# Nanobody recognition of a helix and loop surface on a DUF2087 domain

The site on this DUF2087 domain-containing protein poses a problem of mixed chemistry. Its helices display alanine, valine and leucine alongside charged arginines, while the adjoining loops offer aromatic rings and backbone groups. A binder has to cover the nonpolar surface while compensating any polar group that it takes out of water.

Target sequence: MTEKPLTHKQALAAVIQALGGSWDTERAMLALRVAGYWPPDDEAAGKEARRNLRELADDGLIVRPESDQAVYRLA

Starting nanobody (VHH) sequence: QGQLVESGGGLVQPGGSLRLSCADAGSTFRLSALGWYRQAPGKERELVARIGFLGNTEYADFVKGRFTISRDNAKSTLYLQMNSLKPEDTAMYYCAKYVFSRDGSSYDYWGQGTRVTVSA

Folding the sequences together gives this model.
């Protein structure tokens, strides 16, 4: 009865690890939508995606290969 | 057309129950979003319930606690438990799977539907 659903960060991490490749805000938004995050507007979806990408980068899971682009990949 | 096969529809009296199942023969079930949609004659197809791969659920307002969506990843099967059925629930019910590819594109896969008829 105490099983908790994964956080958005954990869900995004799982998808990134499963698929690899390059991750921008739009792709992260789609991943969160598939995970079950369905906010009322695209601005909220975009903000959540960007936040989780930054957190995963802070954790060291992903990096920005080119610092002038908002595109991430596995470290 | 998808690899989704619905079952469990039928004729039931008002107040009755049905359990719909959707078997997915595809390989991406665990990391997909799934949903039930319905279409009554002369109406647009509408969302009934959806469930993400984290288990979060969303129901249409008309469900009002009468239906429960669930998924069994081990069996690659989606369910809809329908209780307290009303004549207005009469419709063709479709299972849908939402996935996206490595290149960022997305795809919806649909079953062929199962008919639910609720009448006295």
């Amino acid at each position: 009865m105490t099983e908790k659903p994964l956080t958005h960060k954990q869900a995004l991490a799982a998808v990134i690890q499963a698929l690899g490749g390059s991750w921008d805000t739009e792709r992260a938004m789609l991943a969160l939508r598939v995970a079950g995050y369905w906010p009322p507007d695209d601005e909220a979806a975009g903000k959540e995606a960007r936040r989780n990408l930054r957190e995963l980068a802070d954790d060291g899971l992903i990096v920005r290969p080119e610092s002038d682009q908002a595109v991430y990949r596995l470290a | 057309q998808g690899q989704l096969v619905e079952s469990g529809g039928g004729l039931v009296q008002p107040g009755g129950s049905l359990r719909l199942s959707c078997a997915d023969a595809g390989s991406t079930f665990r990391l997909s979003a799934l949903g039930w949609y319905r279409q009554a004659p002369g109406k647009e197809r509408e969302l009934v319930a959806r469930i993400g791969f984290l288990g979060n659920t969303e129901y249409a307002d008309f469900v009002k606690g009468r239906f429960t969506i669930s998924r069994d990843n081990a069996k690659s099967t989606l369910y809809l438990q329908m209780n307290s059925l009303k004549p207005e629930d009469t419709a063709m019910y479709y299972c849908a799977k939402y996935v996206f590819s490595r290149d960022g594109s997305s795809y919806d896969y649909w079953g062929q539907g199962t008919r639910v008829t609720v009448s006295a």

All structures and binding effects described here are computed, and none has been measured. Numbering is sequential along each chain and follows no antibody scheme. Swaps always refer to the binder, and each design is made from and compared with the template, meaning the best design so far.

## CDR2 and CDR1 around target residues 34 to 38

I51K places lysine in CDR2, where binder Ile51 only grazes target Trp38. The design is inferior by the score, and the starting sequence remains the template. The complex cannot be modelled with confidence, so no contacts explain the result. This position usually points into a nanobody's core, where a charge might disturb the support for CDR2.

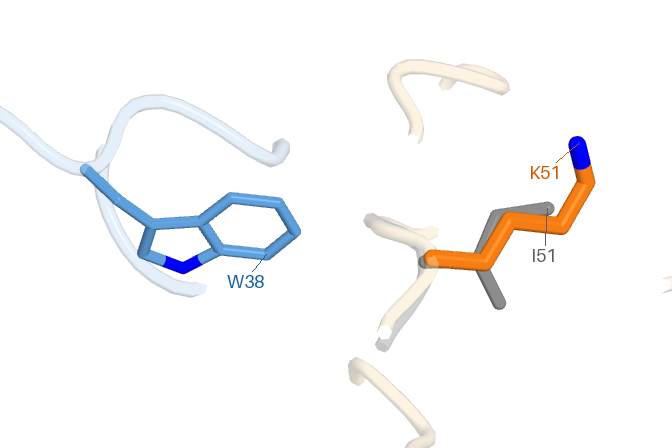
The I51K swap beside target Trp38, with the old side chain in gray, the new one in orange and the target in blue. Here and below, any dashes link polar atoms that lie close in one sampled model; the text goes by what most predictions agree on, which may be fewer bonds.

F53Y adds a hydroxyl to binder Phe53, which lies against target Ala11, Val15, Val34 and Ala35 and forms backbone hydrogen bonds with the last two. Predicted affinity is lower, and phenylalanine stays. No reliable pose emerges for the variant, but these nonpolar side chains would plausibly offer a buried hydroxyl little in exchange for its lost water.

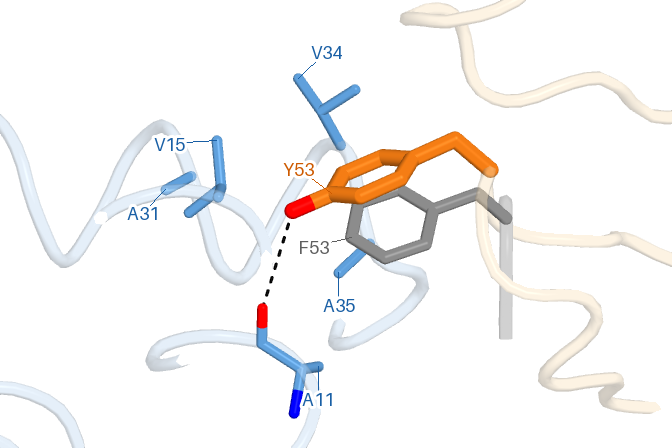
The F53Y swap with target Ala11, Val15, Ala31, Val34 and Ala35.

In CDR1, A33L enlarges binder Ala33, which touches target Val34. The swap is predicted to improve binding and enters the template. Leucine keeps the Val34 contact and, in this model, also reaches target Trp38. It probably fills nonpolar space that a methyl group leaves open.

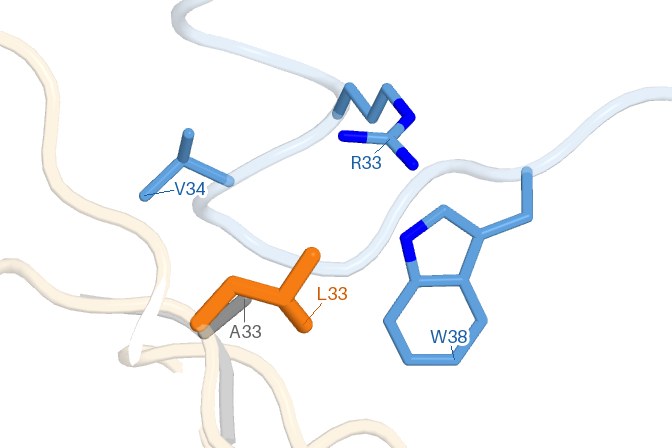
The binder's A33L swap with target Arg33, Val34 and Trp38.

L54S puts a small polar residue in place of CDR2 Leu54, which contacts target Leu6, Ala11 and Ala35 and shares a backbone hydrogen bond with Ala35. This design is superior by the score and becomes the template. Ser54 sits against target Leu6, Ala35 and Tyr37, keeps the backbone bond and adds another to Leu6, while its hydroxyl bonds to the Ala35 backbone. The smaller side chain seems to let the two main chains approach and pair.

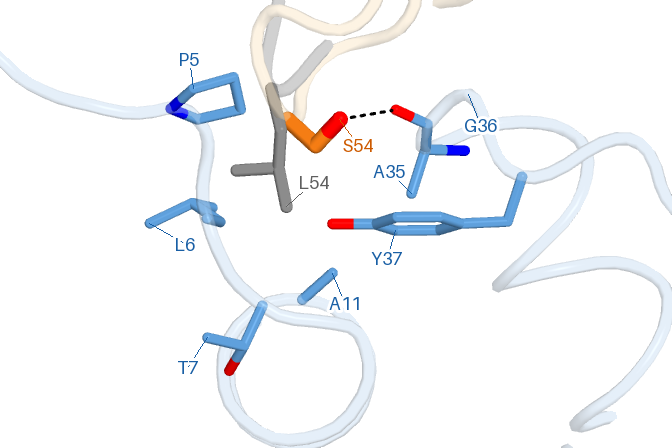
The L54S swap with nearby target residues, including Leu6, Ala11, Ala35 and Tyr37.

F53W+N56M alters two CDR2 residues. Binder Phe53 now touches target Leu6 as well as its earlier partners, and binder Asn56 rests on target Gly36 and Tyr37, hydrogen bonding to the Gly36 backbone. Predicted affinity is much lower, and neither swap is kept. Trp53 has the same neighbours but loses the backbone bond to Val34. Met56 reaches target Pro5 but gives up the bond to Gly36, and binder Ser54 parts from Leu6. Added bulk may pry the backbones apart, although the effect cannot be assigned to either swap alone.

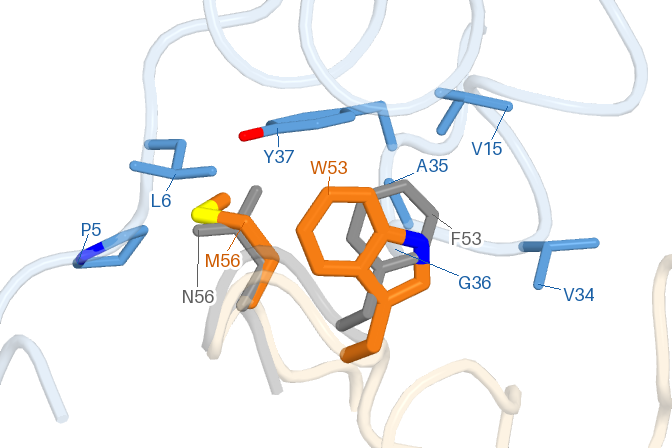
The F53W+N56M swaps with target Pro5, Leu6, Val15 and Val34 through Tyr37.

G55Y introduces a ring at binder Gly55, which makes only marginal contact with target Pro5 and Ala35. The design is comparable by the score, and the template keeps glycine. Tyr55 lies against target Glu3, near the start of the chain, where a contact may be too exposed or mobile to contribute much.

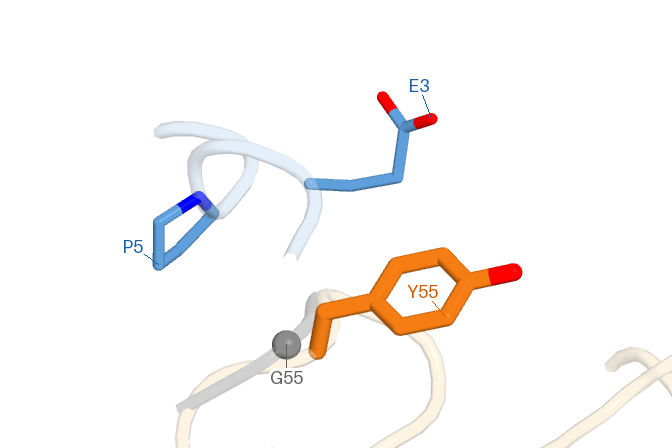
The G55Y swap with target Glu3 and Pro5.

F53I substitutes a branched aliphatic side chain for the binder ring that spans target Leu6, Ala11, Val15, Val34 and Ala35. It is predicted to impair binding severely and is not retained. Ile53 no longer reaches Leu6 or Val15 and loses the backbone bond to Ala35, while binder Ser54 loses its packing against target Ala35 and Tyr37. Taken with the tyrosine and tryptophan designs, this suggests that the pocket selects for the shape of a plain phenyl ring as well as for hydrophobicity.

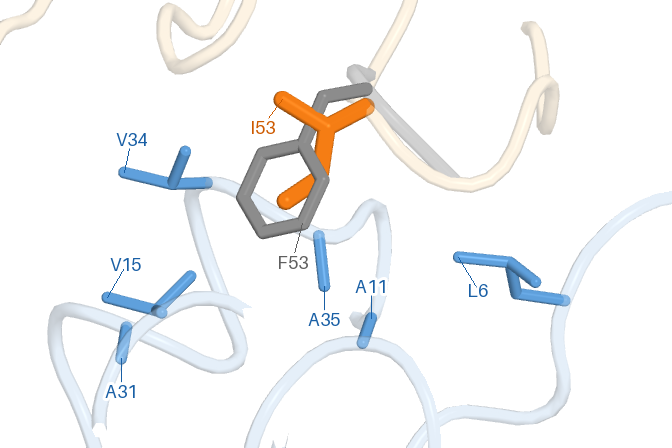
The F53I swap with target Leu6, Ala11, Val15, Ala31, Val34 and Ala35.

## CDR3 on the helical face

Y98F removes the hydroxyl from binder Tyr98, which in the current template leans on target Leu30 and Val34. Predicted affinity is essentially unchanged, so tyrosine stays. Phe98 only brushes Val34, which suggests that neither the hydroxyl nor the ring's contact with Leu30 contributes much.

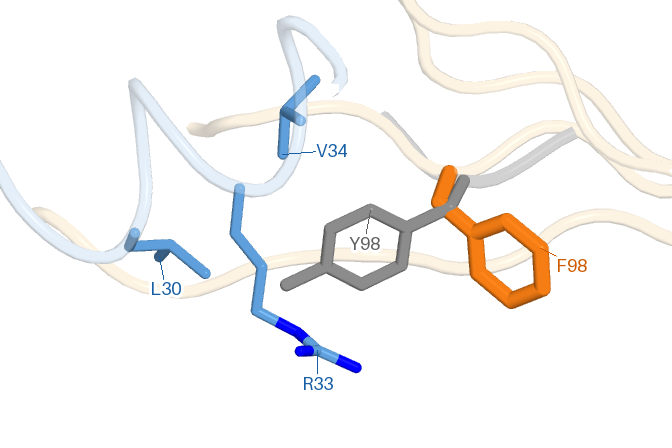
The Y98F swap with target Leu30, Arg33 and Val34.

F100L shrinks binder Phe100, whose ring meets target Val15, Leu19, Trp23, Arg27, Leu30, Ala31 and Val34. The resulting design is superior by the score, and Leu100 is carried forward. Its contacts in this model narrow to Leu30, Ala31 and Val34, so they do not by themselves explain the gain. Leucine may settle against the helices with less strain than a rigid ring.

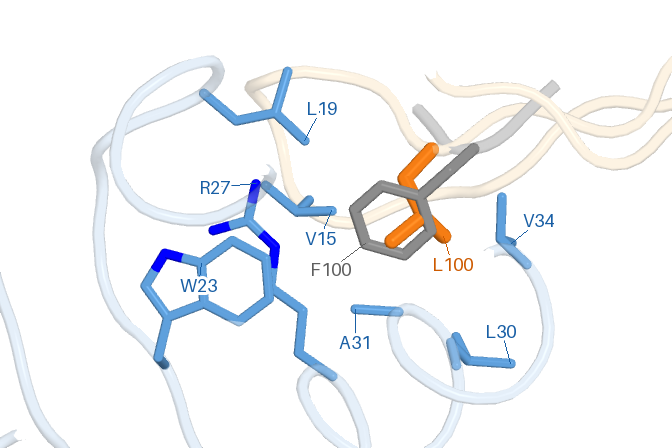
The F100L swap with target Val15, Leu19, Trp23, Arg27, Leu30, Ala31 and Val34.

## CDR2 against the target loops

S54Y brings a large side chain to binder Ser54, which hydrogen bonds with the backbone of target Leu6 and Ala35 and also touches Tyr37. The swap is predicted to impair binding, and serine remains. Tyr54 gains hydrogen bonds to target His8 and the Gly36 backbone, but lacks the backbone bond to Leu6 and serine's side-chain bond to Ala35. Elsewhere, binder Asn56 loses contact with target Pro5, and binder Arg102 loses a bond to target Arg27. Both leucine and tyrosine lack the Leu6 pairing, consistent with a need for a small residue here.

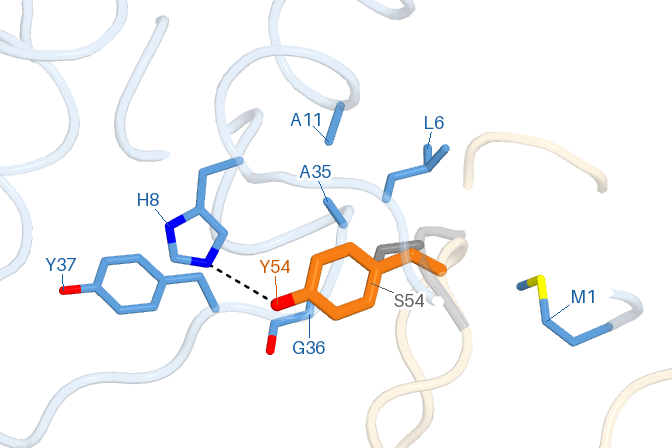
The S54Y swap with nearby target residues, including Leu6, His8, Ala35, Gly36 and Tyr37.

R50W replaces binder Arg50, which lies against target Trp38 and close to the like charge of target Arg33. The design is far inferior by the score and is set aside. Trp50 still touches Trp38, but the backbone of binder Ser101 loses its hydrogen bond to target Arg27. Any relief of repulsion is apparently outweighed, perhaps because a rigid indole shifts the binder where flexible arginine can adapt.

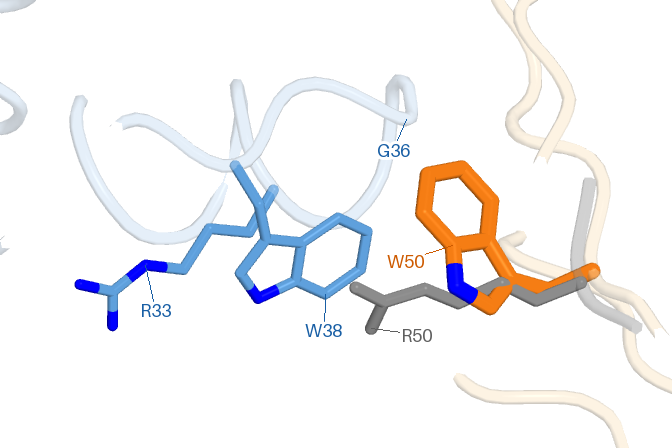
The R50W swap with target Arg33, Gly36 and Trp38.

## The helical patch and its borders

T57Y+Y98E combines swaps in CDR2 and CDR3. Binder Thr57 scarcely meets target Trp38, and binder Tyr98 now rests only on target Val34. Predicted affinity is higher, and both swaps join the template. Glu98 keeps the Val34 contact and forms a salt bridge with target Arg33, which is no longer close to binder Arg50. Binder Leu100 and Ser106 gain contacts with target Val15 and Leu30, respectively, while Tyr57 stays peripheral. Charge pairing is the likeliest explanation, though neither swap is tested alone.

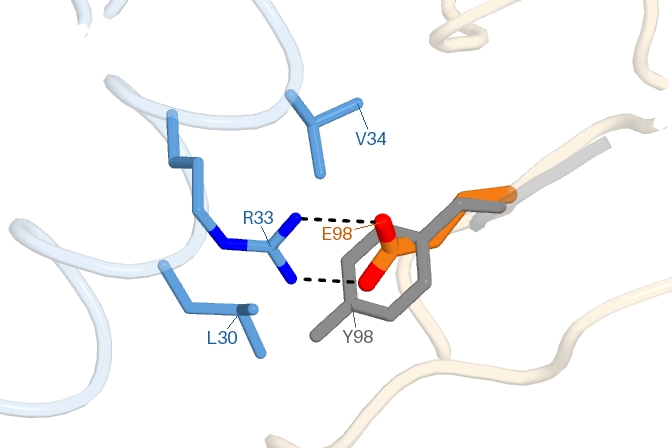
The Y98E swap with target Leu30, Arg33 and Val34.

L31I+L100V exchanges two binder leucines for β-branched residues. Leu31 in CDR1 skims target Ala14, Val15, Ala18 and Val34, whereas Leu100 now sits against target Val15, Leu19, Leu30, Ala31 and Val34. Together the swaps are predicted to impair binding, so both leucines stay. Ile31 remains at the margin, Val100 loses Val15, and binder Phe53 loses its backbone bond to Val34. Valine may be too short for this patch, but an effect of Ile31 cannot be excluded.

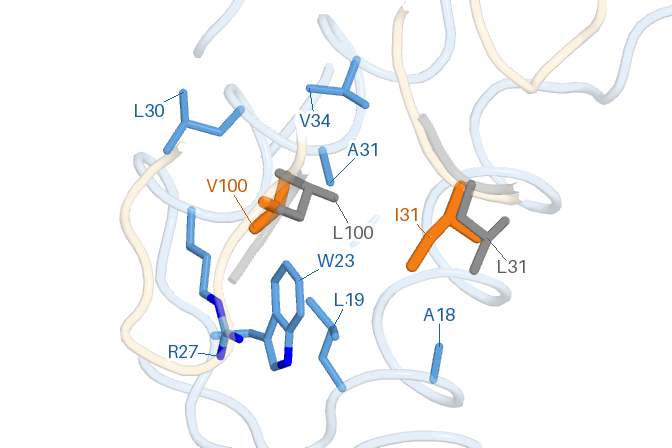
The L31I+L100V swaps with nearby target residues, including Ala18, Leu19, Leu30, Ala31 and Val34.

S32I places a larger, nonpolar residue at CDR1 Ser32, which lightly touches target Val34. The score does not clearly separate this design from the template, which is kept. Ile32 engages Val34 no more closely. Binder Leu33 regains contact with target Trp38, while binder Ser54 and Leu100 lose target Tyr37 and Leu19, respectively, and these shifts may offset one another.

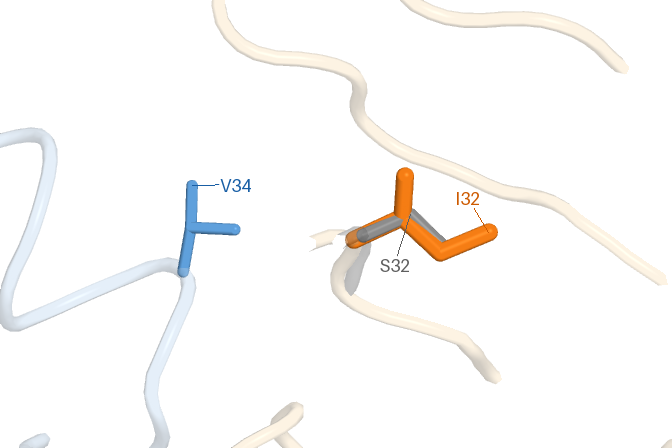
The S32I swap with target Val34.

Y57D puts a short acidic side chain at binder Tyr57, on the fringe of target Trp38. Predicted binding is about the same, and tyrosine stays. Asp57 is likewise barely in contact. Tolerance of such different residues suggests that position 57 matters little, and indirectly points to Glu98 as the source of the earlier paired gain.

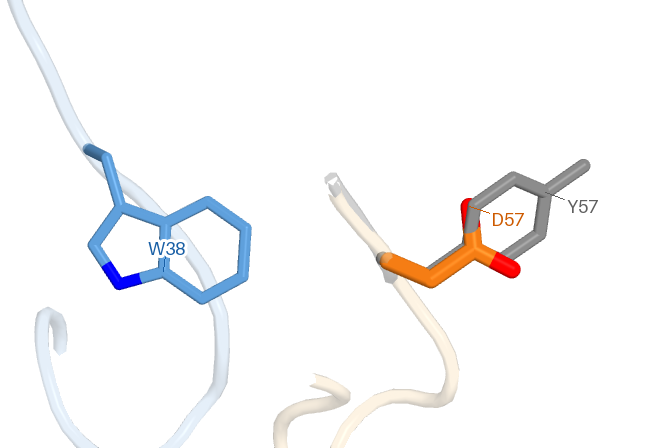
The Y57D swap with target Trp38.

L33I+L100W changes binder Leu33, which touches target Val34, and binder Leu100, which covers target Val15, Leu19, Leu30, Ala31 and Val34. Predicted affinity is far lower, and the template stands. Ile33 contacts target Arg33, Val34 and Trp38, while Trp100 contacts target Leu30, Arg33 and Val34 but leaves Val15, Leu19 and Ala31. Binder Arg50 is again near target Arg33, binder Asn56 loses its bond to target Gly36, and binder Ser54 and Glu98 lose some packing. The indole may be too large for leucine's place and so displace its neighbours, although the two swaps are not separated.

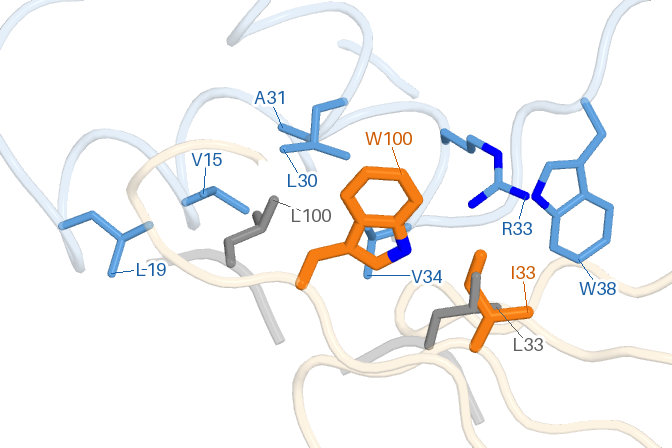
The L33I+L100W swaps with target Val15, Leu19, Leu30, Ala31, Arg33, Val34 and Trp38.

## The interface as a whole

The best design overall carries A33L+L54S+T57Y+Y98E+F100L. It is far superior to the starting nanobody by the score, and its interface is predicted with confidence.

Final sequence: QGQLVESGGGLVQPGGSLRLSCADAGSTFRLSLLGWYRQAPGKERELVARIGFSGNYEYADFVKGRFTISRDNAKSTLYLQMNSLKPEDTAMYYCAKEVLSRDGSSYDYWGQGTRVTVSA

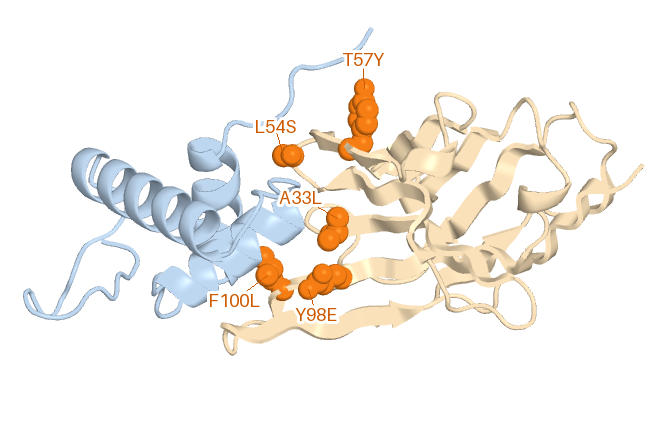
The final complex, with the target in pale blue, the binder in pale orange and the side chains that differ from the start as orange spheres.

The predictions favor a binder that surrounds target Val34 with nonpolar side chains of the appropriate size: phenylalanine at binder position 53 and leucine at positions 33 and 100. Next to these, they favor a small serine at 54, which pairs with the backbone of target Leu6 and Ala35. The preferred design also keeps binder Asn56 bonded to target Gly36 and binder Arg50 against target Trp38. It meets target Arg33 with glutamate at 98, a choice supported only by a paired swap. Binder positions 32, 55 and 57 appear indifferent to the replacements tried.

The predictions disfavor lysine at binder position 51, tyrosine or isoleucine at 53, and bulk at 54. Every design that introduces tryptophan, alone at 50 or with another swap at 53 or 100, has much lower predicted affinity, and the design with valine at 100 is also inferior. On this target, modelled binding appears to depend more on fit, backbone pairing and complementary charge than on how many residues a side chain touches.